Researcher: The target is a nuclear transport factor 2 family protein from Mucilaginibacter. The site mixes greasy side chains, charges and exposed loop backbone, so how does an antibody Fv satisfy all three?

The target sequence: MPLKIYSIDRIEIEKAVLSWIELLANGRYDEAYQLTLHDPYYQWSPSNIKDIINGYGLPDEQLEEKYKVTSPESAIINGNIDPNKDIDFFDYTIRKIDERHDMTIIGYVIYDLPINGEWSDLSATFKILQTDNFLMLELNEIHML

The starting heavy (HC) and light (LC) variable domains: VH: EVQLVESGGGLVQPGKSLKLSCEASGFDIEKYQMHWVRQAPGRGLESVAYINFGGNIIKYADAVKGRFTVSRDNAKNLLFLQMNILKSEDTAMYYCARISDGKFYWGQGTMVTVSS VL: DIQMTQSPSSLPASLGDRVTINCQASQDIEDDLNWYQQKPGKAPKLLIYYADKLADGVPSRFSGSGSGRDSSFTISSLESEDIGSYYCQQLESTPYTFGPGTKLEIK

This is the structural model for those sequences.
Amino acid sequence: MPLKIYSIDRIEIEKAVLSWIELLANGRYDEAYQLTLHDPYYQWSPSNIKDIINGYGLPDEQLEEKYKVTSPESAIINGNIDPNKDIDFFDYTIRKIDERHDMTIIGYVIYDLPINGEWSDLSATFKILQTDNFLMLELNEIHML
Amino acid sequence: EVQLVESGGGLVQPGKSLKLSCEASGFDIEKYQMHWVRQAPGRGLESVAYINFGGNIIKYADAVKGRFTVSRDNAKNLLFLQMNILKSEDTAMYYCARISDGKFYWGQGTMVTVSS
Amino acid sequence: DIQMTQSPSSLPASLGDRVTINCQASQDIEDDLNWYQQKPGKAPKLLIYYADKLADGVPSRFSGSGSGRDSSFTISSLESEDIGSYYCQQLESTPYTFGPGTKLEIK
């Protein structure tokens, strides 16, 4: 069910993160949810992923979907398109076992979400979990940094 | 831009040895699972050998255990299959493969014929 | 190791037919299953990955479904270029084993 990443090459991890982003950009929150594992502390669901994104920025009293993730390929920062921005990789100095999944935590990824055509300060954080044969991403948090 | 090119196939007699090579370009083989897959003429596909991206786990098909050895040269981006004590049933097209996005990417294969 | 079976082993069919090939795994493989087409003298060509996703450039008459132990592959309307052998492959657990193949023949 979660996407298996068959390489430790950062390009392959980036592809997985971008697949998740494209599903969000197409309103496919259920499929995006199924693409990753989830930190149970945040009690993730497809609907609360949507709600956190829609609630970015000032409150909308009409409760409509004001903010949406959009494609990184056309995302703008400071008036310029910058499709290569904002996937940051961090290796853990100390490797930990994720007891819930019996996998090794080898690091994490931070990705600033492109929202309404612009790069934002709303970021998704994923742990990188490793078995001997593949990696998986665990969605930890979506929040402003 | 990702390419896999197998070589080193040929005609050999039973009991002899042959070393296959796979040259990878467009990616670093040390960071990927790498596979050898074979197909005997008129037969189906068979996984032969596997090496994980850490290089610390290697698996072989039962039919080749003790006779075949997978290895790699990370500096030259080469994957090898050393085939010893070849038997007529080892006659097959041999493919080098990597996996990305749930998809196997194949080379064109190199033919090994074991015949007296 | 996960054992894979396919049925039928040989499938004669007419142009325009709906064709279905089945694949069974010895244990739960979720949706970690690929389908390949192979023409004589050629390397296998990926058609379907993750059980139901169409690979790039593959015609929409090809489809896949299933999860768990049972999967199927369908050609909605058979065309002459679809002659060849079809293989399933599980990617749940190494070694990533293949089904024995189904030979699809026109007529």

Modeller: Every structure and outcome here is computed, not measured. Numbering is sequential along each chain, and residues without HC or LC are the target's. The Fv sits against the N-terminal segment and the loop around Asn133.

Researcher: The first step pairs HC F53Y with HC I99E. HC Phe53 nestles among Tyr6, Ser7, Ile8, Gln130, Asn133 and Phe134, while HC Ile99 touches Tyr6. Is binding tightened or loosened?

Modeller: Greatly loosened, the prediction says, so the start remains our reference. No reliable pose emerges. A hydroxyl or carboxylate may be costly to bury here.

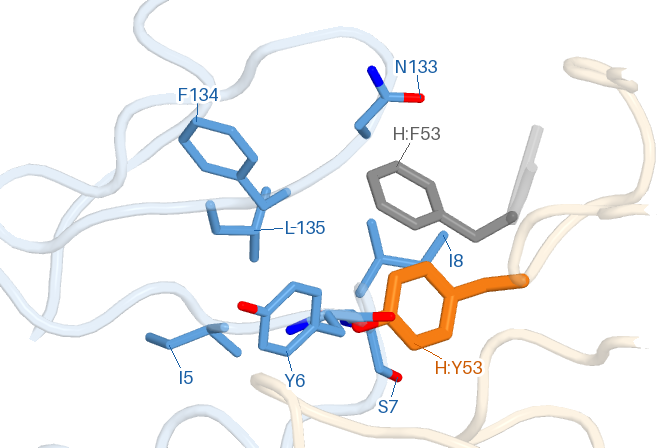
HC F53Y overlaid on the earlier pose near Tyr6, Ile8 and Phe134, with the old side chain gray, the new orange and target residues blue. Dashes in these pictures mark polar contacts in a single prediction; a bond that most other predictions lack is treated as absent in the text.

Researcher: Do HC F53L and HC I99L, at those same positions, disrupt association?

Modeller: Yes, severely in the model, again without a trustworthy pose. Both stay hydrophobic, so shape probably matters too.

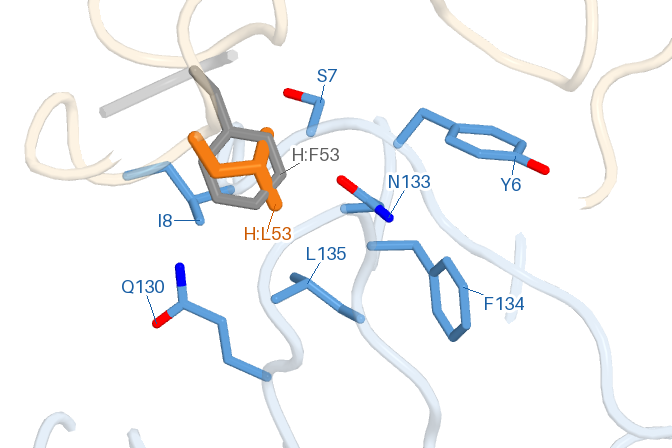
HC F53L with Tyr6, Ile8 and Phe134.

Researcher: LC Glu30 grazes Met1, and LC Tyr50 rests on Leu3. Which binds more tightly, LC E30Y with LC Y50R or the reference?

Modeller: The variant is predicted to, and becomes the reference. LC Tyr30 packs against Met1, and LC Arg50 keeps the Leu3 contact. A ring plausibly suits methionine better than a carboxylate does, though either mutation could be responsible.

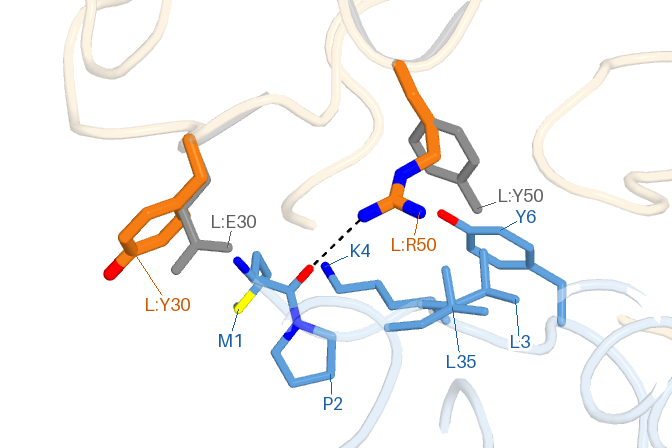
LC Y50R and LC E30Y with Met1 and Leu3.

Researcher: HC Lys31 lies against Ile8 and Asp9, its backbone hydrogen-bonding to Ser7 and Ile8. Would HC K31Y, with LC R50Y beside Leu3, leave binding unaffected?

Modeller: No, predicted binding drops. Both tyrosines keep the old contacts, so those don't explain it.

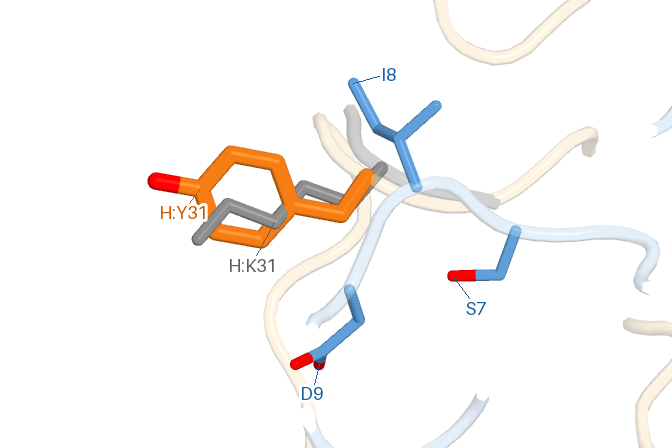
HC K31Y with Ser7, Ile8 and Asp9.

Researcher: Take HC K31L at that spot, plus LC D32Y, where the aspartate forms a salt bridge with Lys4. Tighter or looser?

Modeller: Tighter, by the look of the prediction, and both carry forward. HC Leu31 loses the Ser7 bond but keeps the rest. LC Tyr32 covers Met1 and Lys4 and hydrogen-bonds to the Pro2 backbone. LC Leu91 gains backbone bonds to Lys4 and Tyr6, and LC Tyr96 meets Tyr6. This broader grip may outweigh the salt bridge.

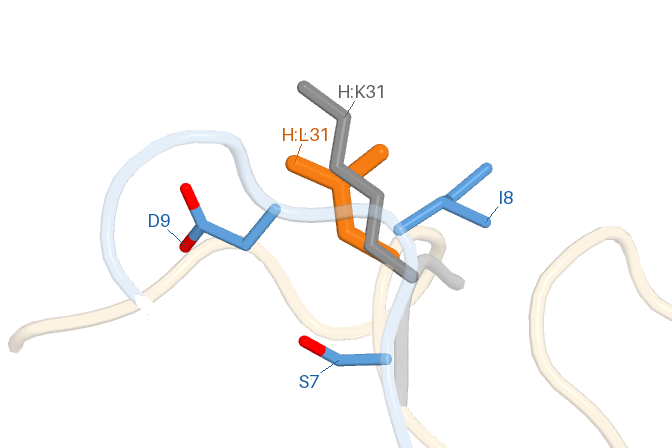
HC K31L with Ser7, Ile8 and Asp9.

Researcher: HC Ile29 has no stable target contact, and LC Tyr30 leans on Met1. Do HC I29F and LC Y30E disturb association?

Modeller: Yes, it is modelled as weaker. HC Phe29 makes no lasting contact and LC Glu30 still reaches Met1. Despite new hydrogen bonds to Tyr6 and Glu12, HC Phe53 loses Asn133, Phe134 and Leu135, perhaps because the neighbouring loops shift.

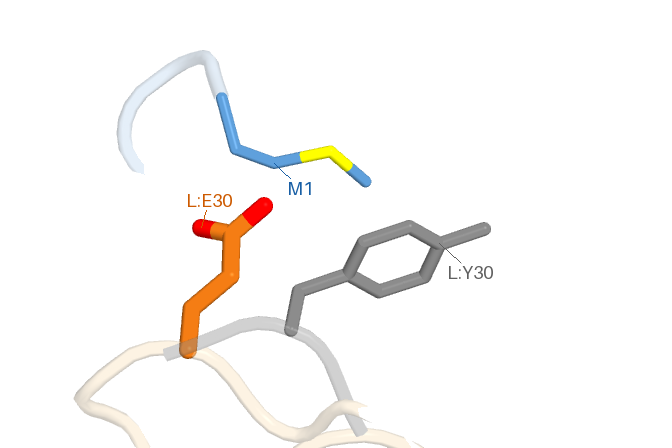
LC Y30E with Met1.

Researcher: In the reference, LC Tyr32 spans Met1, Pro2 and Lys4, and LC Arg50 now hydrogen-bonds to the Met1 backbone. How does LC Y32R with LC R50S compare?

Modeller: The reference is predicted to bind far more tightly. LC Arg32 puts positive charge beside Lys4, LC Ser50 loses hold of the target, and the pose moves. Repulsion and lost anchoring probably combine.

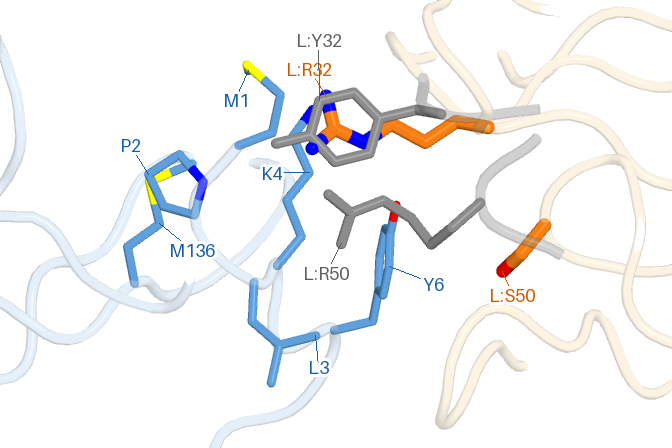
LC Y32R and LC R50S with Met1, Pro2 and Lys4.

Researcher: HC Gln33 touches Tyr6 and hydrogen-bonds to the backbone there and at Asn133. HC Phe53 now also reaches Leu135. Would binding be unchanged by HC Q33I with HC F53Q?

Modeller: No, it is expected to fall sharply, and the pose is uncertain. Isoleucine has no side-chain hydrogen bond to offer, and glutamine is probably a poor substitute for a packed ring.

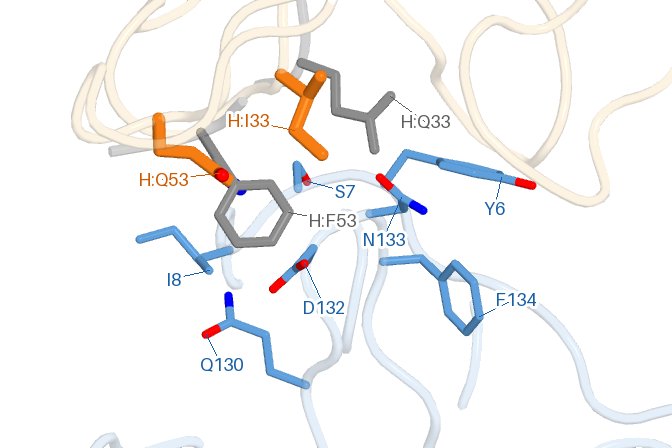
HC F53Q and HC Q33I with Tyr6, Ile8 and Asn133.

Researcher: HC Tyr50 hydrogen-bonds to Asn133. Does HC Y50R, with HC F53M in the phenylalanine's pocket, tighten or loosen binding?

Modeller: It loosens in the model. HC Arg50 bonds to the Asp132 backbone instead. HC Met53 keeps Ser7, Ile8, Phe134 and Leu135 but misses Tyr6, Gln130 and Asn133, and HC Tyr32 loses Glu12. A flexible chain seems to fill less of the pocket than a ring.

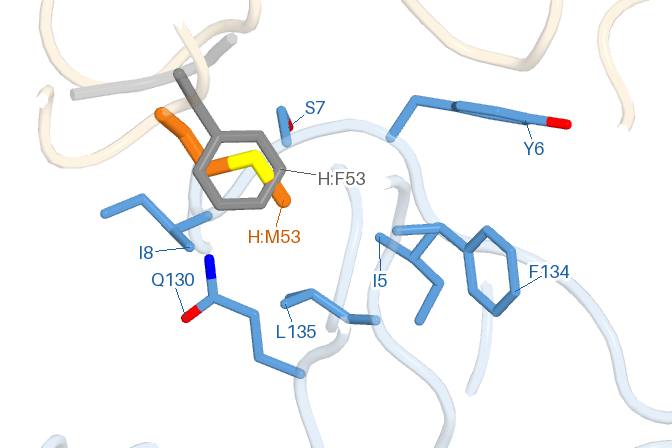
HC F53M with Ser7, Ile8, Phe134 and Leu135.

Researcher: LC Y32D and LC R50Y restore two starting residues in place of those holding Met1. Is association disrupted?

Modeller: Yes, predicted association weakens. The Lys4 salt bridge and Leu3 packing return, but backbone bonds from LC Leu91 and LC Glu92 disappear. Charge pairing apparently cannot replace that network.

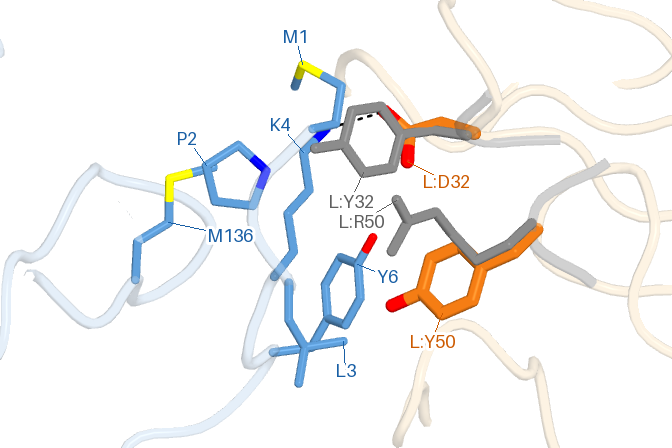
LC Y32D and LC R50Y with Met1, Leu3 and Lys4.

Researcher: HC Tyr32 lies along Ser7, Asp9 and Glu12, hydrogen-bonding to both acids. Combine HC Y32V with LC R50L, by Met1. Which binds better, variant or reference?

Modeller: The reference, by a wide computed margin. HC Val32 only brushes Tyr6 and Ser7, and LC Leu50 makes no steady contact. Both probably lack the reach and hydrogen-bond donors these spots need.

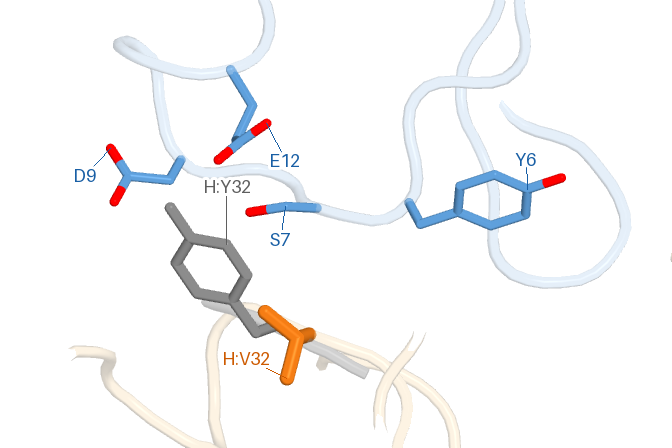
HC Y32V with Ser7, Asp9 and Glu12.

Researcher: Is binding indifferent to HC F53W, in the pocket between Tyr6 and Phe134, together with LC Y96M, whose tyrosine touches Tyr6?

Modeller: No, predicted binding rises, making this the reference. HC Trp53 keeps all the phenylalanine's partners and LC Met96 still touches Tyr6, though LC Leu91 loses its Lys4 bond. The larger ring may fill the pocket better, but the two contributions cannot be separated.

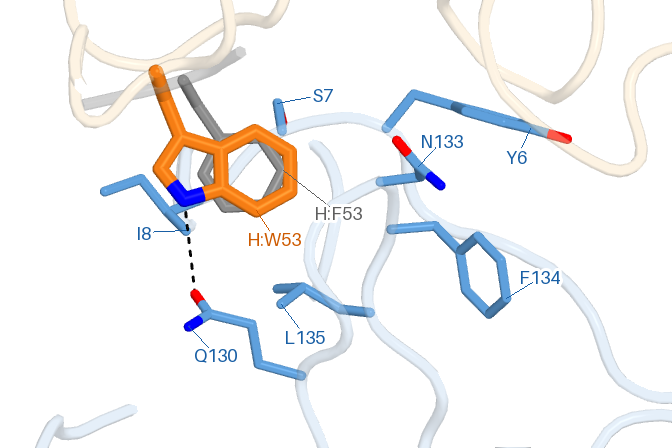
HC F53W with Tyr6, Ile8, Phe134 and Leu135.

Researcher: HC Lys59 skims Asn133, while LC Thr94 packs against it and hydrogen-bonds to it. Do HC K59L and LC T94D tighten or loosen things?

Modeller: The prediction is much looser binding. LC Asp94 keeps both interactions, HC Leu59 loses touch, and HC Tyr32 lets go of Glu12. The added net negative charge near Asp132 might hurt, but the local contacts explain little.

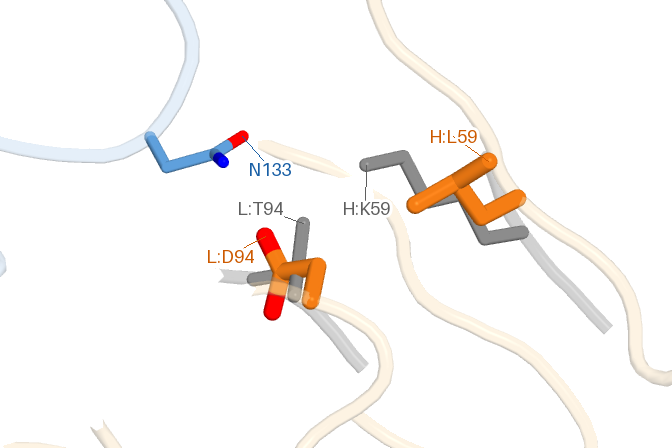
LC T94D and HC K59L with Asn133.

Researcher: Does HC Y32I, at the tyrosine bonding to Asp9 and Glu12, disrupt association when joined by LC R50Y, at the arginine bonding to Met1?

Modeller: Yes, strongly in the model. HC Ile32 touches only Ser7. LC Tyr50 finds Leu3 and the Lys4 backbone, which seemingly cannot offset releasing both acids.

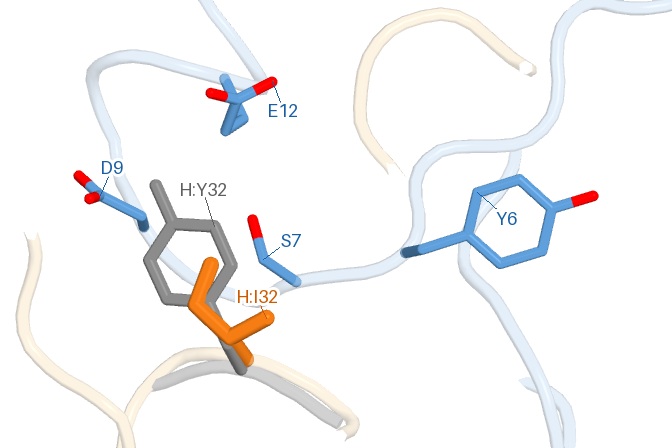
HC Y32I with Ser7, Asp9 and Glu12.

Researcher: HC Y32R replaces that same tyrosine, and LC Y32V the one over Met1 and Lys4. Which holds tighter, variant or reference?

Modeller: The reference, by far, as predicted. The variant has no dependable pose. Arginine could in principle pair with the acids, but removing both rings probably costs too much packing.

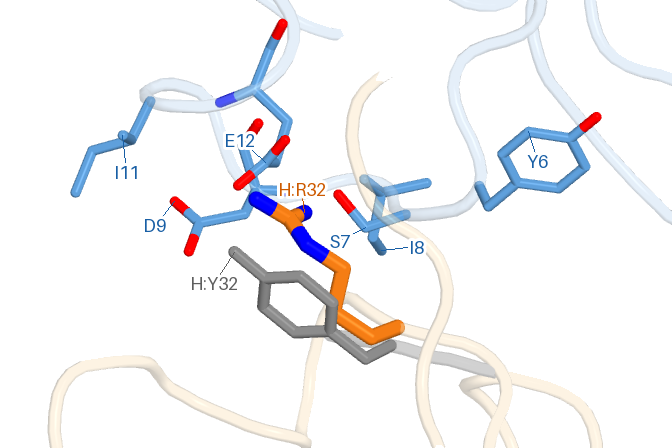
HC Y32R overlaid on the earlier pose near Ser7, Asp9 and Glu12.

Researcher: Which design is best overall?

Modeller: The one carrying HC K31L and F53W with LC E30Y, D32Y, Y50R and Y96M. It is predicted to bind far better than the start, with a confidently modelled interface.

Its sequences are: VH: EVQLVESGGGLVQPGKSLKLSCEASGFDIELYQMHWVRQAPGRGLESVAYINWGGNIIKYADAVKGRFTVSRDNAKNLLFLQMNILKSEDTAMYYCARISDGKFYWGQGTMVTVSS VL: DIQMTQSPSSLPASLGDRVTINCQASQDIYDYLNWYQQKPGKAPKLLIYRADKLADGVPSRFSGSGSGRDSSFTISSLESEDIGSYYCQQLESTPMTFGPGTKLEIK

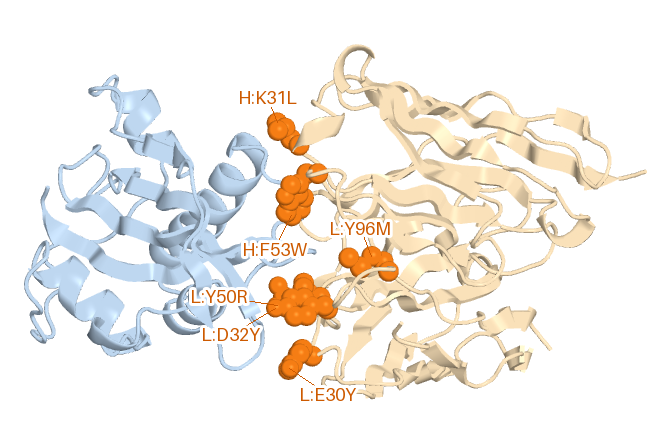
The final complex, with the target pale blue, the binder pale orange and changed side chains as orange spheres.

Researcher: So what does this target want?

Modeller: Mutations came in pairs, so single-position preferences are inferences. The predictions favor a large aromatic, tryptophan or phenylalanine, at HC 53 between Tyr6, Ile8 and Phe134, and tyrosine at HC 32 to bond with Asp9 and Glu12. Around Met1 to Lys4, they favor tyrosines at LC 30 and 32 and arginine at LC 50, combining packing with backbone hydrogen bonds. Leucine suits HC 31 beside Ile8, and HC Gln33, HC Ile99 and LC Thr94 are best kept around Tyr6 and Asn133. They disfavor smaller or more polar residues at HC 53, shortening either Tyr32, positive charge beside Lys4, and trading the N-terminal packing for a salt bridge.